Reshaping a minibinder against a bacterial CENP-V/GFA domain-containing protein

Target sequence: MQTLAGQCLCGEVQFQATADSPDIWVCHCRMCRQWVSTGFMAVHVERLDIDRGDRLQWYPSSDWGERGFCSHCGSSLFWRGRGPATGHLAVSAGALSEPSALLLKGHIFVDEKPAYYDYSDAGERLTGAEVMADFD

Starting binder, 67 residues: GKKRLKELIEELLSQFDPFFFLFAYILNRRFKKKGGGGSSKEKKKIKKAKKAIKEFKKKLEEVEKEQ

The site on the target includes an aromatic patch at Trp64, Trp79 and His88, a nonpolar stretch at Met132 and Phe135, and acidic residues such as Asp20 and Glu46. The binder meets it with three helices. All structures here are predicted, and every change in binding is calculated from them rather than measured. Each design is compared with the template, the best design so far.

What happens with glutamine 15 to lysine and arginine 30 to lysine? Gln15, in the binder's first helix, grazes target Asp63, while Arg30, in its second, brushes target Asp20.

Prediction: Computed binding is about the same, and the template stays. Lys15 makes a backbone hydrogen bond with target Asp63 and Lys30 a salt bridge with target Asp20, without evident benefit.

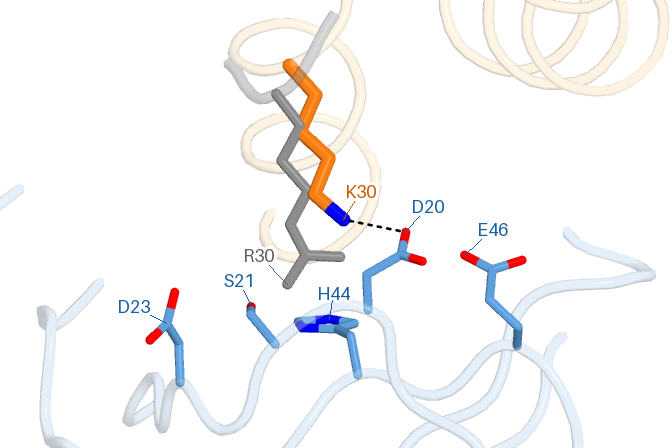
Arginine 30 to lysine is shown with the old side chain gray, the new one orange, and target residues, including Asp20 and Glu46, blue. In every panel, a dashed line is a polar contact in that particular model; the discussion ignores those that don't recur across predictions.

What follows from phenylalanine 23 to methionine? This second-helix ring rests against target His44.

Prediction: The design ranks higher and becomes the template. Met23 keeps that contact and also reaches target Trp79, His88, Leu89 and Ala90. A flexible chain probably fits this recess better than a rigid ring.

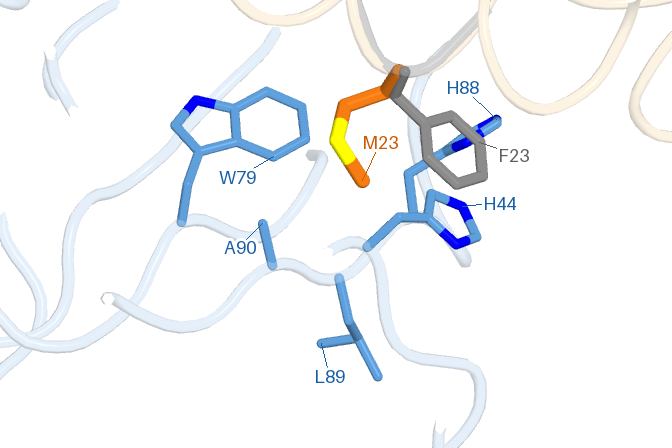
Phenylalanine 23 to methionine is shown with target His44, Trp79 and His88.

How do phenylalanine 19 to valine, phenylalanine 20 to isoleucine and arginine 29 to methionine fare? In the second helix, Phe19 lies among target Cys27, Cys32, Phe40, Ala42, Trp79 and Ala90. Phe20 meets the aromatic patch, and Arg29 pairs with target Glu124.

Prediction: Computed binding goes down. Val19 retains only target Trp79, Ile20 keeps the same partners, and Met29 trades the salt bridge for contact with target Trp25. An underfilled pocket at position 19 is a plausible cause, though not an isolated one.

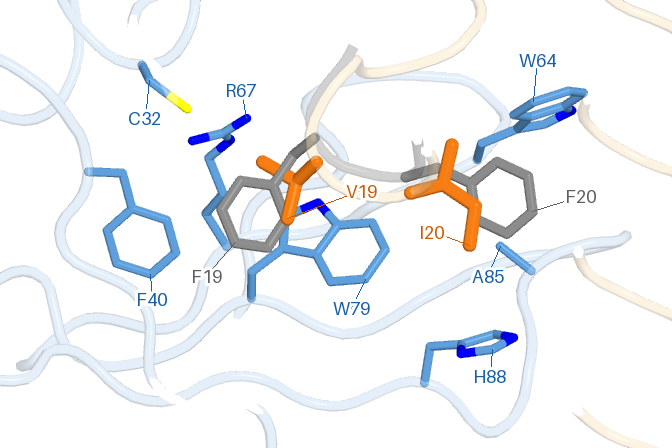
Phenylalanine 19 to valine and phenylalanine 20 to isoleucine appear with target Phe40, Trp64 and Trp79.

What does isoleucine 53 to proline do? This third-helix residue touches target Met132 and Phe135.

Prediction: The calculation strongly disfavors it and yields no reliable bound structure. Proline lacks the backbone hydrogen that helices use for bonding, so it may disrupt this helix.

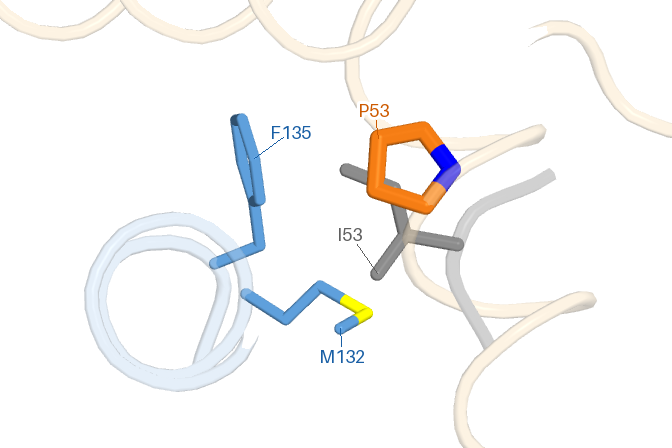
Isoleucine 53 to proline appears beside target Met132 and Phe135.

What about serine 14 to asparagine, aspartate 17 to isoleucine and leucine 27 to alanine? Ser14 and Leu27 only skim the target, while Asp17, in the loop before the second helix, hydrogen bonds to target Ser62 and Trp79.

Prediction: This design ranks lower. Ile17 touches target Trp64, but its side chain cannot hydrogen bond, which may explain the combined result. Asn14 and Ala27 remain peripheral.

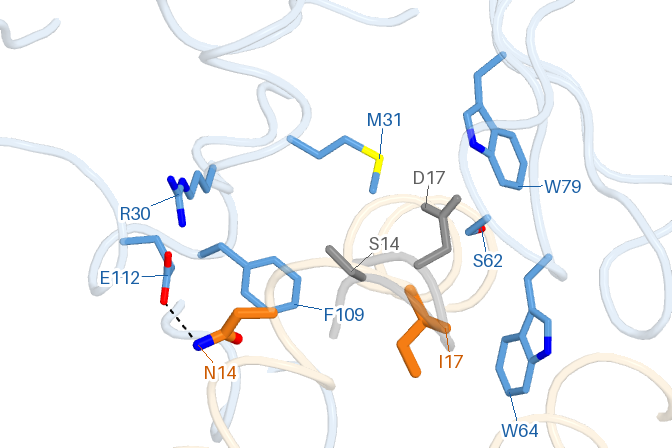
Aspartate 17 to isoleucine and serine 14 to asparagine are drawn with target Ser62, Trp79 and Glu112.

What comes of serine 14 to glutamate, lysine 41 to arginine and lysine 45 to leucine? Ser14 grazes target Met31. In the third helix, Lys41 has no lasting contact, and Lys45 hydrogen bonds to the backbone of target Gly87.

Prediction: Together they are predicted to boost binding, and all enter the template. Glu14 forms a salt bridge with the target's Arg30. Arg41 pairs with target Glu46 and bonds to the Gly87 backbone, while Leu45 lies against target Gly87 and His88. Both charge pairing and packing may contribute.

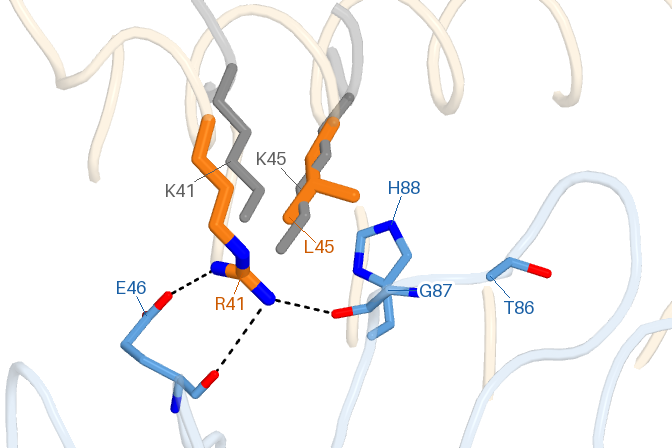
Lysine 45 to leucine and lysine 41 to arginine appear with target Glu46, Gly87 and His88.

How does the binder respond to aspartate 17 to histidine, phenylalanine 20 to isoleucine and isoleucine 53 to leucine? Asp17 bonds to target Ser62 and Trp79, Phe20 meets the aromatic patch, and Ile53 touches target Phe135.

Prediction: It ranks far lower. The modelled complex is too uncertain to read contacts from, and no single replacement can be blamed.

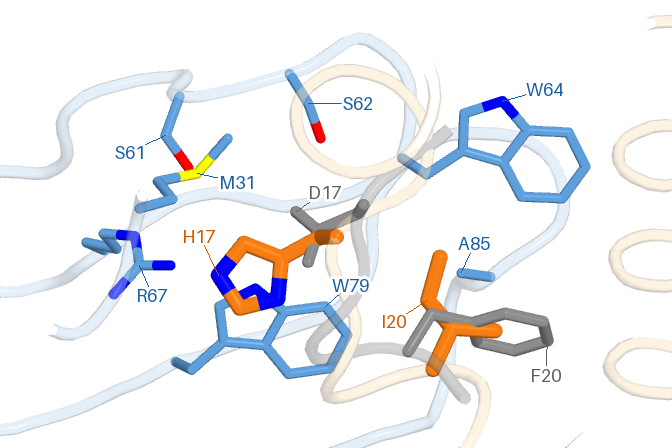
Aspartate 17 to histidine and phenylalanine 20 to isoleucine are shown near target Ser62, Trp64 and Trp79.

What is the effect of phenylalanine 20 to leucine with alanine 24 to valine? These second-helix residues contact the aromatic patch and target Phe135, respectively.

Prediction: The pair is disfavored by the calculation. Both positions keep their partners, but binder Gln15 and Asn28 lose hydrogen bonds to target Asp63 and Asp134. Altered side-chain shapes may shift how the binder sits.

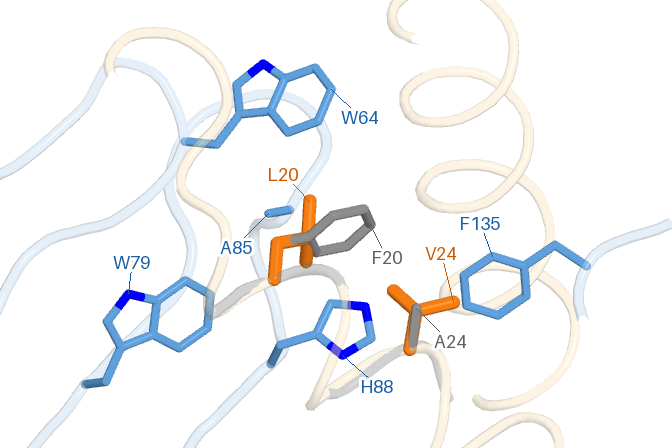
Phenylalanine 20 to leucine and alanine 24 to valine appear with target Trp64, Trp79 and Phe135.

What happens with phenylalanine 16 to alanine? This ring, at the end of the first helix, leans on target Trp64.

Prediction: Computed binding goes up, and Ala16 joins the template. It still touches target Trp64, and its backbone now hydrogen bonds to that residue and to target Ser62. Removing the ring probably lets the main chain approach more closely.

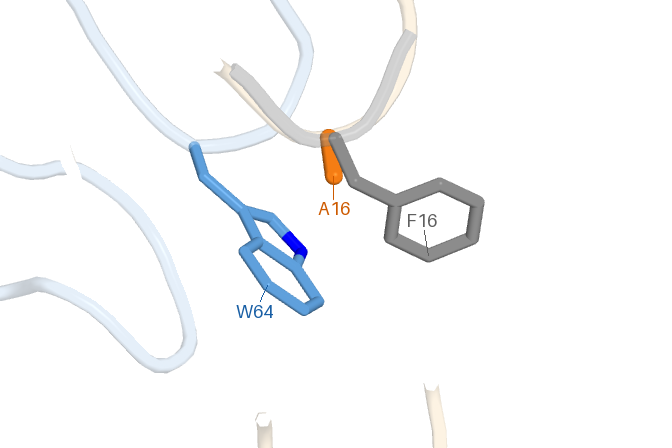
Phenylalanine 16 to alanine is drawn beside target Trp64.

How do glutamine 15 to arginine, phenylalanine 20 to glutamate and phenylalanine 56 to leucine fare? Gln15 shares a backbone hydrogen bond with target Asp63, Phe20 occupies the aromatic patch, and Phe56, in the third helix, meets target Met132.

Prediction: Computed binding goes down sharply, and the binder cannot be placed with confidence. Burying a charge among aromatic rings is probably costly, though the other replacements may share responsibility.

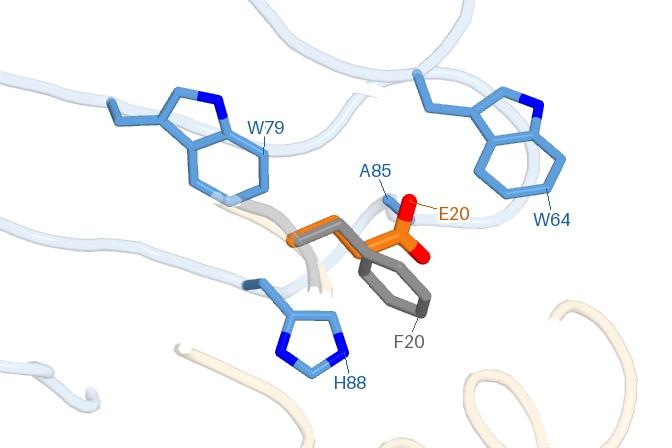
Phenylalanine 20 to glutamate appears among target Trp64, Trp79, Ala85 and His88.

What follows from glutamate 14 to glutamine and phenylalanine 21 to serine? Glu14 pairs with the target's Arg30, and Phe21, in the second helix, rests on target Met132.

Prediction: The design ranks far below the template. Both new residues hardly reach the target, and binder Ala16 loses its backbone hydrogen bonds. Giving up a charge pair and a nonpolar contact together may loosen the wider interface.

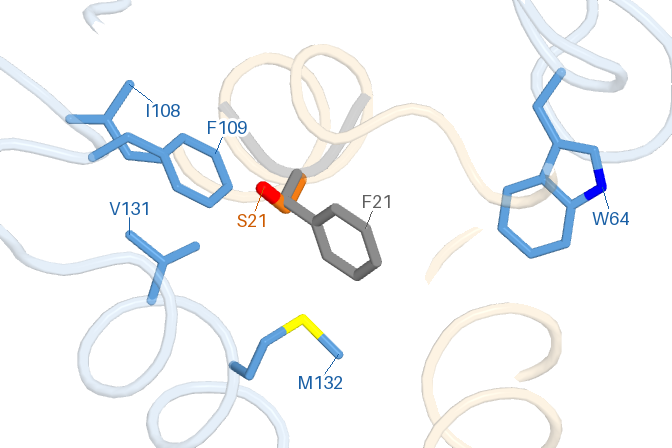
Phenylalanine 21 to serine is shown with target Phe109, Val131 and Met132.

What about phenylalanine 21 to tyrosine with phenylalanine 56 to leucine? Both original rings contact target Met132.

Prediction: This is predicted to diminish binding greatly. Tyr21 touches target Phe109 and Met132, but Leu56 only grazes Met132, and binder Ala16 again loses its hydrogen bonds. The added hydroxyl, the shorter reach of leucine, or both could be responsible.

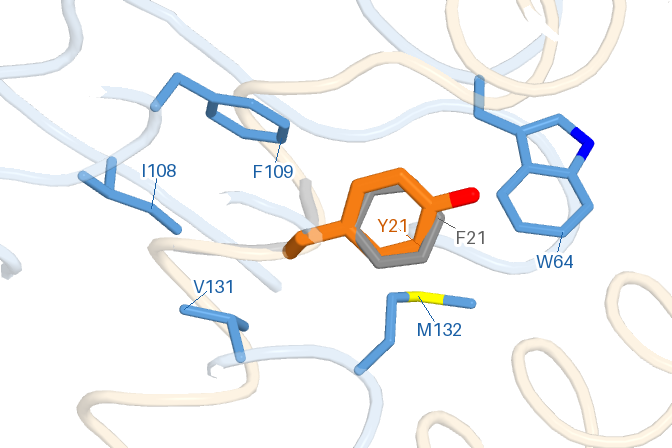
Phenylalanine 21 to tyrosine is shown with target Phe109 and Met132.

What comes of alanine 24 to leucine and phenylalanine 56 to tyrosine? Ala24 sits against target Phe135, and Phe56 against target Met132.

Prediction: The calculation heavily disfavors the pair. Leu24 keeps its partner, Tyr56 finds no stable contact, and the hydrogen bonds of binder Ala16 disappear. Extra bulk at either position may push the surfaces out of alignment.

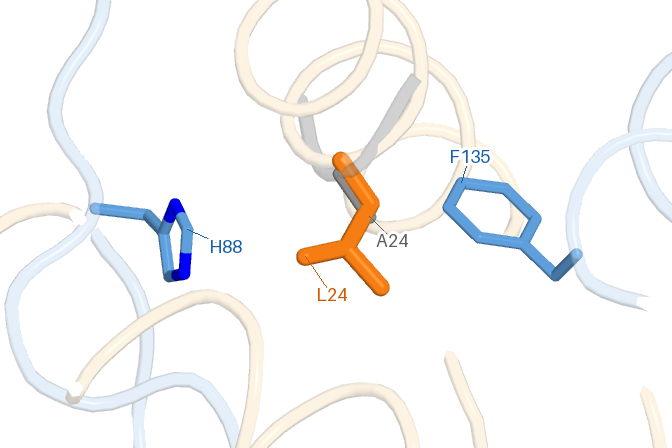
Alanine 24 to leucine appears with target His88 and Phe135.

What does asparagine 28 to leucine do? This second-helix residue hydrogen bonds to target Asp134 and touches target Phe135.

Prediction: The ranking is essentially unchanged, so the template stays. Leu28 lies against both residues, while binder Tyr25 and Lys32 lose their contacts with target Asp134. New packing may roughly offset the losses.

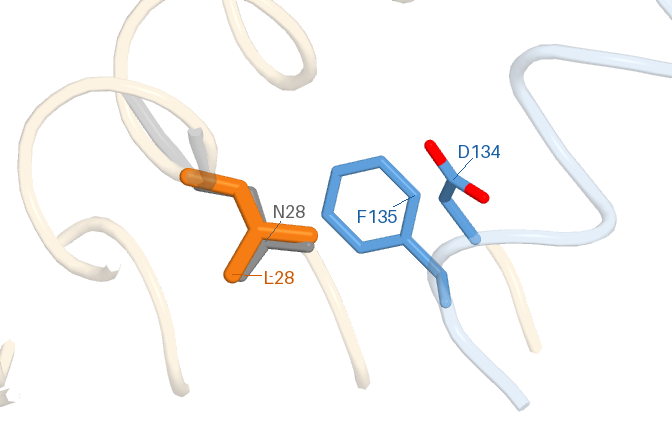
Asparagine 28 to leucine is drawn beside target Asp134 and Phe135.

How does the binder respond to arginine 41 to glycine and glutamate 42 to glutamine? In the third helix, Arg41 engages target Glu46 and Gly87, while Glu42 holds its negative charge near that same Glu46.

Prediction: Computed binding holds about level, and neither replacement is kept. Gly41 loses the arginine's contacts, and Gln42 brushes target Asp20 and Glu46. Relief of repulsion may balance the lost salt bridge.

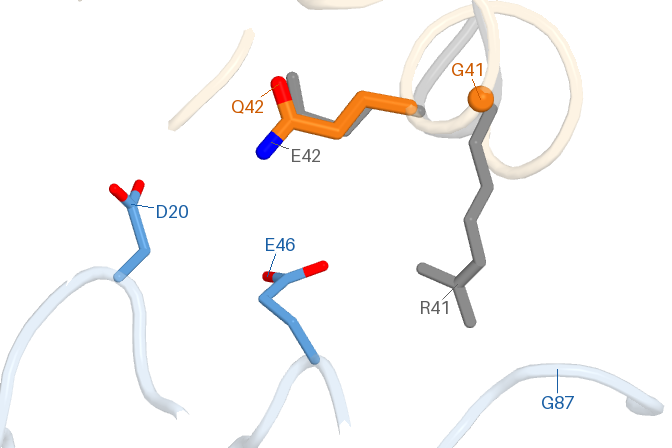
Arginine 41 to glycine and glutamate 42 to glutamine appear with target Asp20, Glu46 and Gly87.

What is the effect of glutamate 10 to arginine with glutamate 42 to glutamine? Glu10, in the first helix, has no lasting target contact, and Glu42 lies near target Glu46.

Prediction: The design is favored by the calculation and becomes the template. Gln42 hydrogen bonds to target Asp20 and Glu46, while Arg10 rests against the target's Arg30 despite their like charges. Removing repulsion while keeping binder Arg41 is a plausible explanation, although Arg10 may also contribute.

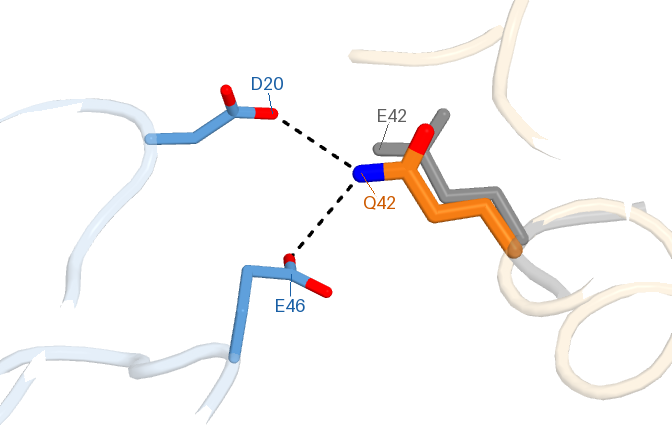
Glutamate 42 to glutamine is shown with target Asp20 and Glu46.

This last template is the best design overall, ranking far above the start with a confidently predicted interface. It carries Arg10, Glu14, Ala16, Met23, Arg41, Gln42 and Leu45.

Final binder: GKKRLKELIRELLEQADPFFFLMAYILNRRFKKKGGGGSSRQKKLIKKAKKAIKEFKKKLEEVEKEQ

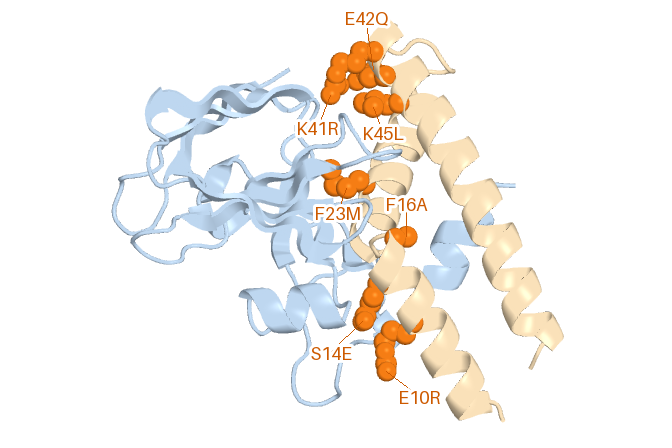
The final complex shows the target in pale blue, the binder in pale orange, and side chains that differ from the start as orange spheres.

The predictions favor a binder with a nonpolar second helix: Phe19 in the pocket by target Phe40, Phe20 on the aromatic patch, and flexible Met23 by target His44 and His88. Binder Phe21, Ala24, Ile53 and Phe56 cover target Met132 and Phe135. Around this core, the calculation prefers a small residue at 16, a hydrogen-bonding aspartate at 17, an acid at 14, arginine at 41, a neutral amide at 42 and leucine at 45. Among the gains, only Met23 and Ala16 are tested alone.

The predictions argue against proline at 53. On the less direct evidence of combined replacements, they also discourage exchanging the phenylalanines at 19, 20, 21 and 56 for smaller or more polar residues, enlarging Ala24, replacing Asp17, or leaving a negative charge beside target Glu46.